User: The target is an IclR family transcriptional regulator from Bacteroidota.

Target sequence: MKSLKSSVNKTFAILEHFTIEKPEWSVTELAKTMDSSKSTVYRFLSDMEKSGAMYQDPDSGKYGLGLKLFELGNRVRIQSAFVDRTHPELVKVAENITETVHIAILRNKQVYYVDKVKSPQGLTINSSIGSSKPLHCSSLGKVLLAFSFSGYQEIRSKNILGPDLERFTDNTIADHFDLENELIKIRAQGYAIDREEYEIGLICVGVPIFNQRNEIVASLSAAGPANRFKINELKNYVEILKSGADRIRGKIGEFKP

Starting nanobody, numbered sequentially like the target: QVQLAETGGGLVQPGGARTLSCAASESILNFNAIGWYRQAPGKPRELVAEITRGGLIFYGDSLKGRFTISRDNAANTVNLQMNNLAPEDTALYYCNAVRVSFLDADQYWGQGTQVTVSS

Structure prediction before any mutation:
């Protein structure tokens, strides 16, 4: 067996460099960044271009993610079995709240965004479908923690959270005892609030999405700048989100992510 | 001033059964959730069972389906039926209730009732 990573592992390592912030790379740039030979990187990029997983810009010669990945992404079970069925309901929620709304699942012990409708009010929440965030410091994550596990002991025994909770702001719940009490409250009230716990100036509210078997499958949130998310409006947003989550429940049957 | 009073504890032989009862000083419908926790000496607090106002129920993952929570709105009690008790079920069992307002939630705890399983 080779001591080096497989060709599949190398392929995905290359793909991971292509982000919204840097969507195109030259062979030289990528080889330097990966500490790899230009000929090796070129061979992978060329093979991926032939399969459609990469395109090459004819003017710059740079590579970017190709349409084959878009095609395959639309076939992933979460897209076809959940997002395609539920997106119209998320749009309705967004119209009623007029702030950015998200749906996220629990994946690899993190919040994983699977759908989003952007705010019509011009301010953008920096979030991307397919990106991940920590669980303990967002309304989406706290909902997933509160409803996916049979109490805090299960969260600890399955190592869902590390021994230390990273502090992002002075408002982050960075103590396990305090987080357990927060999750008890969230279970009782049916929603979570992120009170500038991940980013100062940003407030979110989130609710669980259950399937017909009453199993949590996702979390649904509204997020916006703190100056627009006043207490009275948050009460209304919770009611809209709960109603939206109930309509989504009606669209997904017994789906499990 | 909310008060929760637990009853039904005591000594029980292995394989036995017990029903614990939690009586509240006000209507249990005033709480968003009410349920049972337990703590054995030297062990962390553990969720046993919880029922929300809307009827959603959570059980601790270590109970193997042996425990059932129910509420009796007329009697103003929340009950825990415990079956096939084993020495590992020996603990102080105490009632928890949660009342939420929009930006805050209060938790209330009973004093607890001891369940001891001995051979």
């Amino acid at each position: 067996m080779k001591s080096l990573k497989s060709s599949v592992n190398k392929t995905f390592a290359i793909l991971e460099h292509f982000t919204i912030e840097k969507p195109e790379w030259s062979v030289t740039e990528l080889a330097k960044t990966m500490d790899s030979s230009k000929s090796t990187v070129y061979r992978f990029l060329s093979d991926m271009e032939k399969s459609g997983a990469m395109y090459q810009d004819p003017d710059s010669g740079k590579y970017g993610l190709g349409l084959k990945l878009f095609e395959l992404g639309n076939r992933v079970r979460i897209q076809s079995a959940f997002v395609d069925r539920t997106h119209p309901e998320l749009v309705k929620v967004a119209e009623n709240i007029t702030e950015t709304v998200h749906i996220a699942i629990l994946r690899n012990k993190q919040v994983y965004y699977v759908d989003k409708v952007k705010s019509p009010q011009g301010l953008t929440i920096n979030s991307s479908i397919g990106s991940s965030k920590p669980l303990h410091c967002s309304s989406l994550g706290k909902v997933l923690l509160a409803f996916s596990f049979s109490g805090y002991q299960e969260i600890r025994s399955k190592n869902i959270l590390g021994p230390d909770l990273e502090r992002f702001t002075d408002n982050t719940i960075a103590d396990h005892f305090d987080l357990e009490n927060e999750l008890i409250k969230i279970r009782a009230q049916g929603y979570a609030i992120d009170r500038e716990e991940y980013e100062i100036g940003l407030i979110c509210v989130g609710v669980p999405i259950f399937n017909q078997r009453n199993e949590i499958v996702a979390s649904l949130s509204a997020a916006g700048p703190a100056n627009r998310f006043k207490i009275n409006e948050l009460k209304n947003y919770v009611e809209i989100l709960k109603s939206g989550a109930d309509r989504i429940r009606g669209k997904i049957g017994e789906f499990k992510p | 001033q909310v008060q929760l009073a637990e009853t039904g504890g005591g000594l029980v032989q292995p394989g036995g059964a017990r029903t614990l009862s939690c009586a509240a000083s006000e209507s249990i419908l005033n709480f968003n959730a009410i349920g049972w926790y337990r703590q054995a000496p030297g062990k962390p607090r553990e969720l046993v069972a919880e029922i929300t106002r809307g009827g959603l129920i959570f059980y601790g993952d270590s109970l193997k389906g042996r425990f059932t929570i129910s509420r009796d709105n007329a009697a103003n009690t929340v009950n825990l039926q415990m079956n096939n008790l084993a020495p590992e079920d020996t603990a102080l069992y105490y009632c928890n209730a949660v009342r939420v307002s929009f930006l805050d939630a209060d938790q209330y705890w009973g004093q607890g009732t001891q369940v001891t399983v001995s051979s």

Advisor: Every structure and binding outcome here comes from computed predictions, not from measurement.

User: The binder's Asn32, in CDR1, rests against the target's Ala188. Is my colleague right that the N32V variant binds more poorly than the starting design?

Advisor: Yes, predicted binding is far weaker. The variant has no reliable docked arrangement, so its contacts cannot be read. Valine's branching near the backbone, or its lack of a polar group, may disturb the loop.

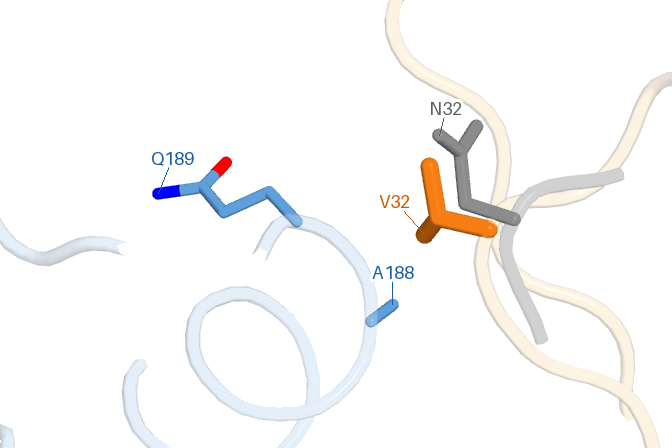
N32V laid onto the earlier design's pose near the target's Ala188 and Gln189, with the old side chain gray, the new one orange and target residues blue. Dashes in these pictures mark polar contacts in a single prediction; the text counts only contacts that most of the models share.

User: The binder's Thr52, in CDR2, only grazes the target's Arg187. Imagine a version differing only by T52R. How would its affinity compare?

Advisor: Predicted affinity is far lower, and no dependable complex emerges. A long, positive side chain would plausibly crowd and repel Arg187, which forms a salt bridge with the binder's Glu50.

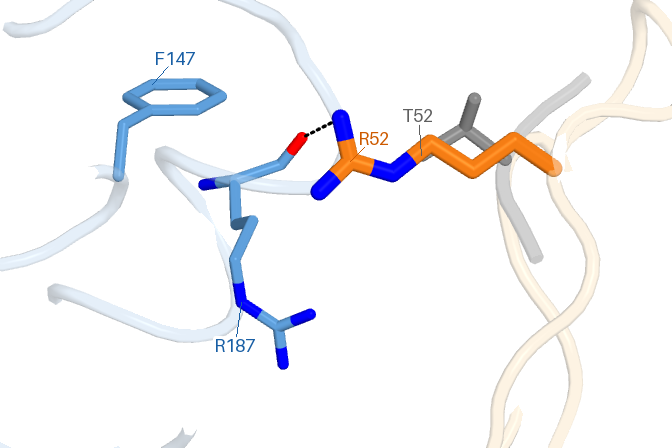
T52R with the target's Phe147 and Arg187.

User: The binder's Phe58, in CDR2, lies against the target's Phe147 and Arg187. Does the F58M variant bind less well than the starting design?

Advisor: No, it is predicted to bind far better and becomes the best design so far. Met58 keeps the Arg187 contact and trades Phe147 for Ser150, while the binder's Leu103 gains the target's Leu234. Flexible methionine may fit here more easily than a rigid ring.

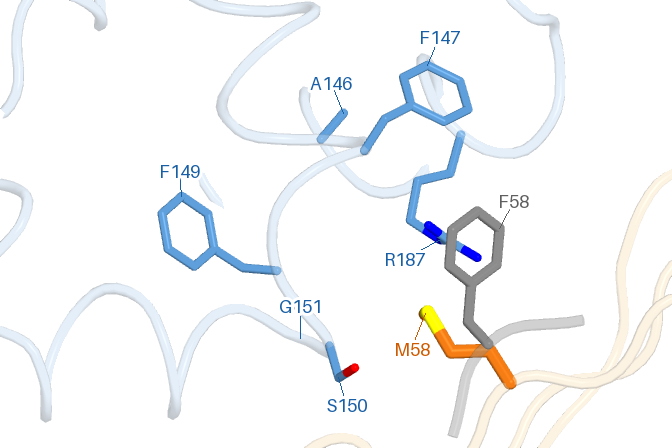
F58M with the target's Phe147, Ser150, Arg187 and nearby residues.

User: The binder's Glu50, in CDR2, pairs with the target's Arg187, and Leu103, in CDR3, touches the target's Ile231 and Leu234. Are E50T and L103I together tolerated without loss of affinity?

Advisor: No, predicted affinity falls, so Met58 remains the only replacement kept. Thr50 makes no lasting contact. Ile103 retains both hydrophobic partners and adds a backbone hydrogen bond to the target's Arg195. The binder's Leu47 gains the target's Ser150, while its Val100 loses Ala188. The missing salt bridge is the likelier cause, though neither replacement is tested alone.

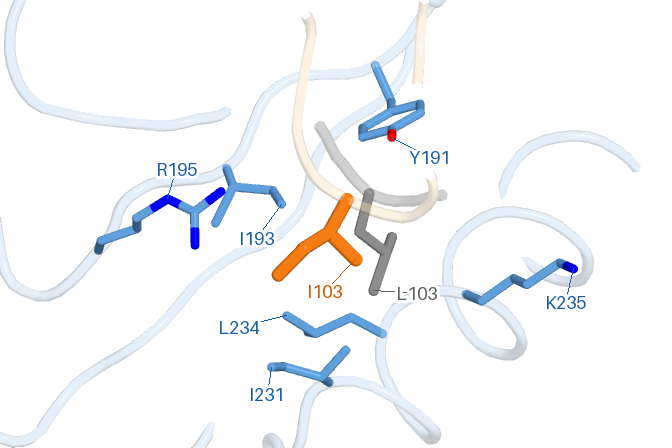
L103I with the target's Arg195, Ile231, Leu234 and nearby residues.

User: The binder's Ala33, in CDR1, just brushes the target's Ala188, and Asp106, in CDR3, has no consistent partner. True or false: with A33M and D106E, it no longer binds as well as the best design so far.

Advisor: False; predicted binding improves, and both replacements carry forward. Met33 reaches the target's Ile184, Arg187 and Ala188, while Glu106 also lacks a stable contact. The binder's Asp61 gains a backbone-to-backbone hydrogen bond with the target's Ser150. Methionine may fill space that alanine leaves empty against this helix, but the gain belongs to the pair.

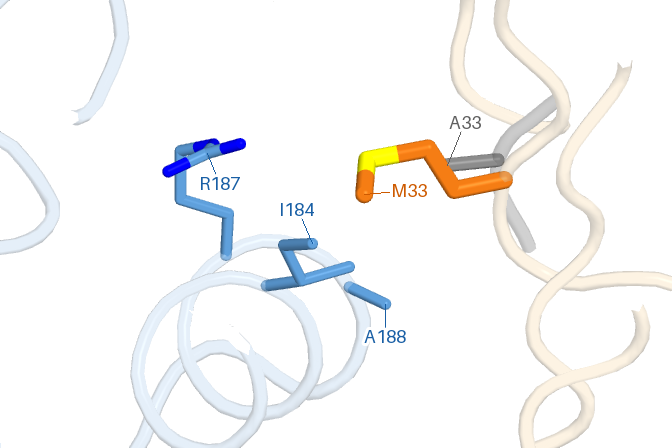
A33M with the target's Ile184, Arg187 and Ala188.

User: The binder's Met33 covers that helical patch. Its Leu103 touches the target's Ile231 and Leu234 and makes a backbone hydrogen bond to Tyr191. Is M33R with L103E a neutral change for binding?

Advisor: No, it is predicted to be highly detrimental, leaving no credible binding mode. Both replacements put charge against hydrophobic surfaces, and Arg33 would also approach the target's positive Arg187. Either could be responsible.

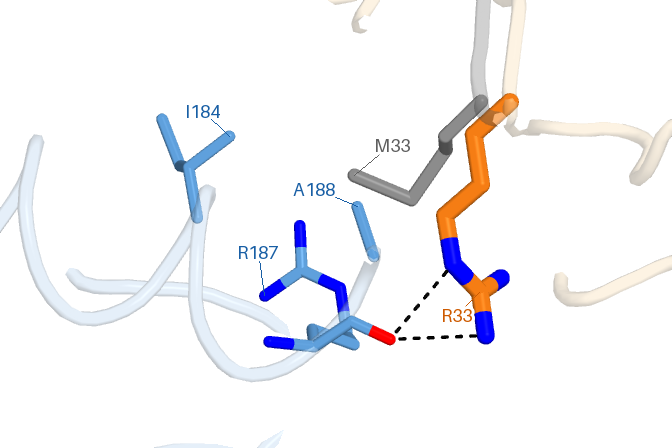
M33R with the target's Ile184, Arg187 and Ala188.

User: The binder's Arg53, in CDR2, makes no steady contact with the target. Is it true, as my colleague thinks, that R53G binds more poorly than the best design so far?

Advisor: No, predicted binding is comparable, and Arg53 stays. Gly53 does not engage the target either, suggesting that this side chain contributes little to the interface.

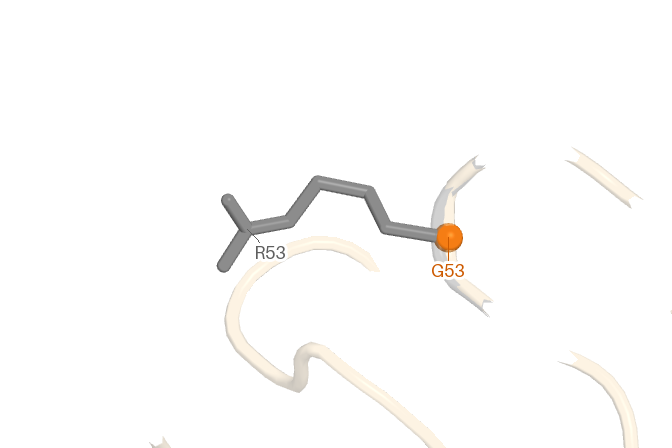
R53G, with no target residue close enough to be drawn.

User: The binder's Asn32 now only skims the target's Ala188. If N32H is the sole difference from the best design so far, how does affinity compare?

Advisor: It is predicted to be roughly unchanged, so Asn32 stays. His32 makes the same faint contact. Like asparagine, and unlike the valine tried in the starting design, histidine is polar and unbranched at its first side-chain carbon, which may suit the loop.

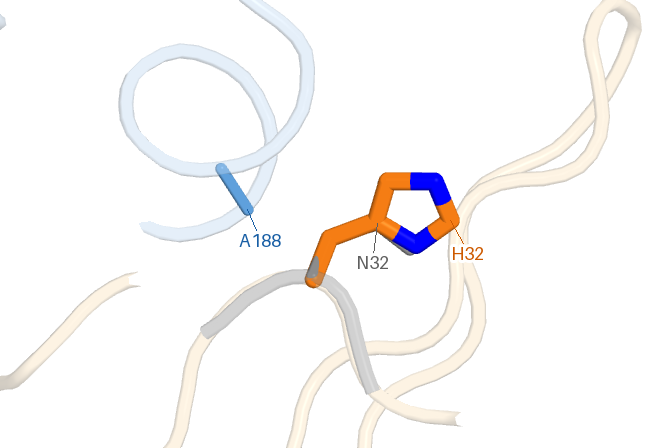
N32H with the target's Ala188.

User: Back at the binder's Met33, against the target's Ile184, Arg187 and Ala188, does the M33K variant bind less well than the best design so far?

Advisor: Yes, far less well in the prediction, with no trustworthy placement on the target. This single replacement isolates position 33. Lysine resembles methionine in length, so the likely problem is its positive charge, on a hydrophobic patch beside Arg187.

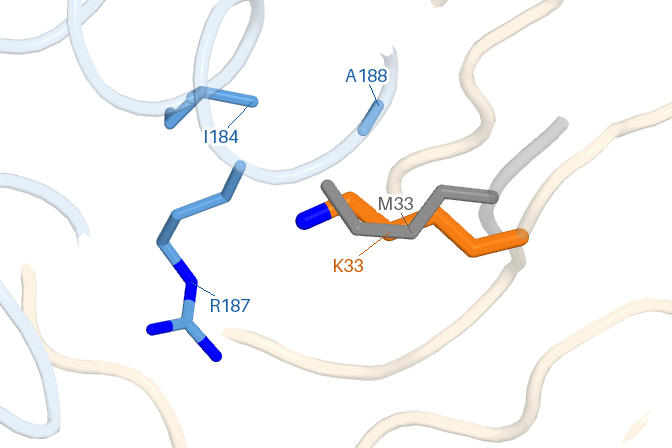
M33K with the target's Ile184, Arg187 and Ala188.

User: The binder's Ala105, in CDR3, sits against the target's Lys185 and makes a backbone hydrogen bond to it. Is A105I tolerated without loss of affinity?

Advisor: No, modelled affinity drops, and Ala105 stays. Ile105 still touches Lys185, but the hydrogen bond disappears. The binder's Met33 and Tyr37 lose the target's Ile184, and its Arg45 loses a salt bridge to Glu180. Its Tyr59 gains a backbone hydrogen bond to the target's Ser150, and Phe102 gains Ile193 and Ile231, evidently without compensating. The extra bulk may shift the binder along the helix.

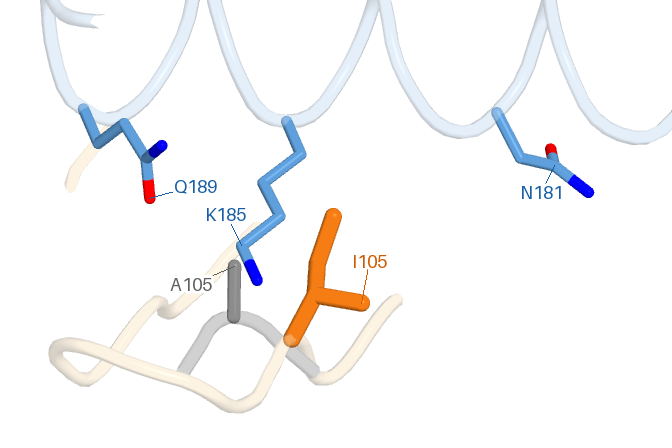
A105I with the target's Asn181, Lys185 and Gln189.

User: The binder's Glu50 lies against the target's Arg187 in a salt bridge, and Phe102, in CDR3, contacts the target's Leu234 and Lys235. True or false: with E50K and F102S, it no longer binds as well as the best design so far.

Advisor: True; predicted binding is much weaker, and no convincing complex forms. Lys50 would turn attraction to Arg187 into repulsion, while Ser102 would remove a large hydrophobic contact. Their effects cannot be separated.

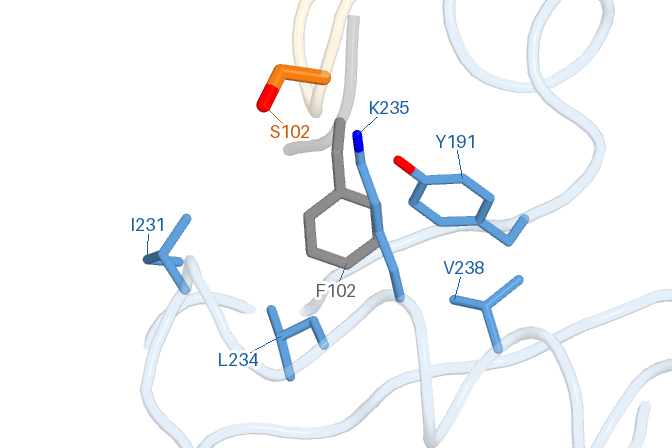
F102S with the target's Leu234, Lys235 and nearby residues.

User: The binder's Gln107, in CDR3, touches the target's Ile184 and Lys185 and hydrogen-bonds to the backbone of Asn181. Met33 meets Ile184, Arg187 and Ala188. Is M33D with Q107S neutral for binding?

Advisor: No, the predicted loss is large, and the binder's position becomes uncertain. Aspartate might seem to complement Arg187, but it is short and would bring charge onto the hydrophobic patch. Serine probably cannot match glutamine's reach. Every charged residue tried at 33 accompanies a large drop, though Ser107 may contribute here.

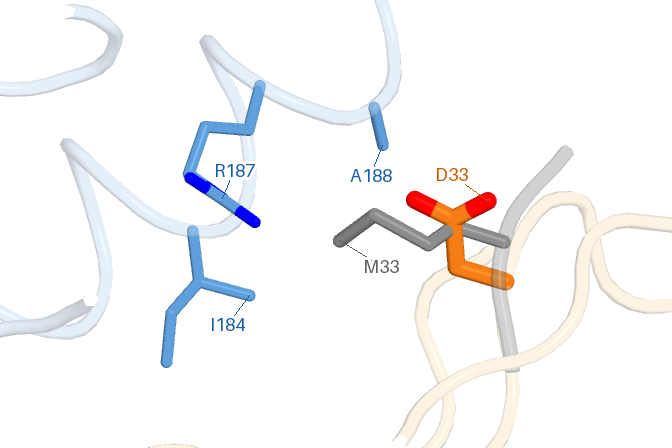
M33D with the target's Ile184, Arg187 and Ala188.

User: The binder's Tyr59, in CDR2, lightly touches the target's Ser150, and Val98, in CDR3, rests on the target's Ala188. Is my colleague right that Y59S with V98I binds more poorly than the best design so far?

Advisor: Yes, predicted binding is weaker, so neither is kept. Ser59 remains marginal, and Ile98 reaches Ile184 as well as Ala188. However, the binder's Met33 loses Ile184, Glu50 loses its close packing with Arg187, and Asp61 loses its backbone bond to Ser150. Ile98 may compete with Met33 for space, or removing tyrosine may loosen the neighbouring backbone.

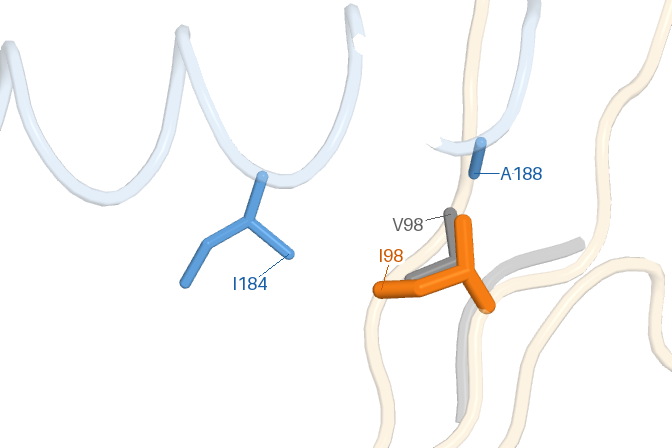
V98I with the target's Ile184 and Ala188.

User: The binder's Ser101, in CDR3, hardly reaches the target's Tyr191. Imagine changing only S101Y in the best design so far. How would affinity compare?

Advisor: Predicted affinity is about the same, so Ser101 stays. Tyr101 also just grazes Tyr191, and its ring probably points away from the interface. The binder's Phe102 gains the target's Ile231 without evident benefit.

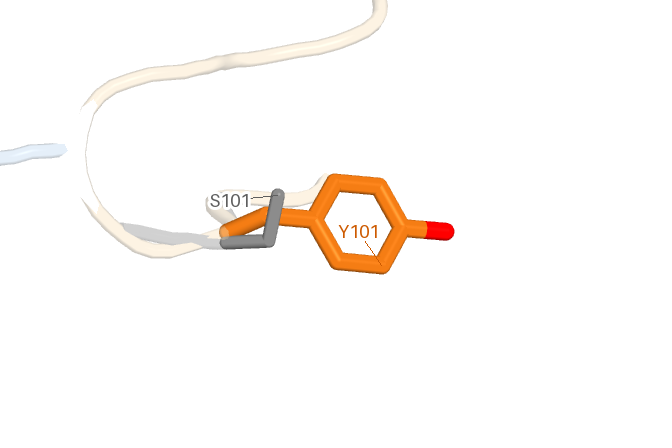
S101Y, with no target residue close enough to be drawn.

User: Which design is best overall, and what does this target want from a binder?

Advisor: The best carries A33M, F58M and D106E. It has a confidently modelled interface and is predicted to bind far better than the start.

Final sequence: QVQLAETGGGLVQPGGARTLSCAASESILNFNMIGWYRQAPGKPRELVAEITRGGLIMYGDSLKGRFTISRDNAANTVNLQMNNLAPEDTALYYCNAVRVSFLDAEQYWGQGTQVTVSS

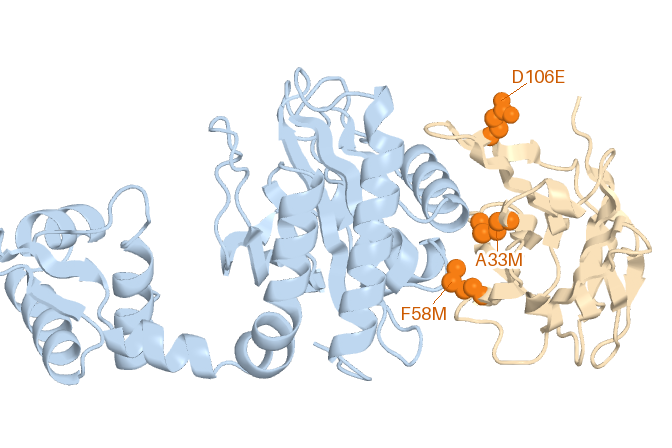
The whole final complex, with the target pale blue, the binder pale orange and side chains that differ from the start as orange spheres.

The predictions favor close packing against the target's helix at Ile184, Arg187 and Ala188, supplied by the binder's Met33, Tyr37, Val98 and Gln107, with small Ala105 beside the target's Lys185. Around Arg187 they favor an acidic residue at binder position 50 and flexible methionine at 58, the clearest single gain.

In CDR3, the modelled interface uses hydrophobic Phe102 and Leu103 against the target's Leu234 and its neighbours. The framework contributes too, with Arg45 pairing with the target's Glu180 and Asp61 bonding to the Ser150 backbone.

Binder positions 53 and 101 tolerate the replacements tried, and 32 accepts histidine but apparently not valine. The predictions argue against charge at 33, arginine at 52 and extra bulk at 105. Evidence from paired replacements also disfavors giving up Glu50, Phe102 or Gln107, putting charge at 103, or combining Ser59 with Ile98.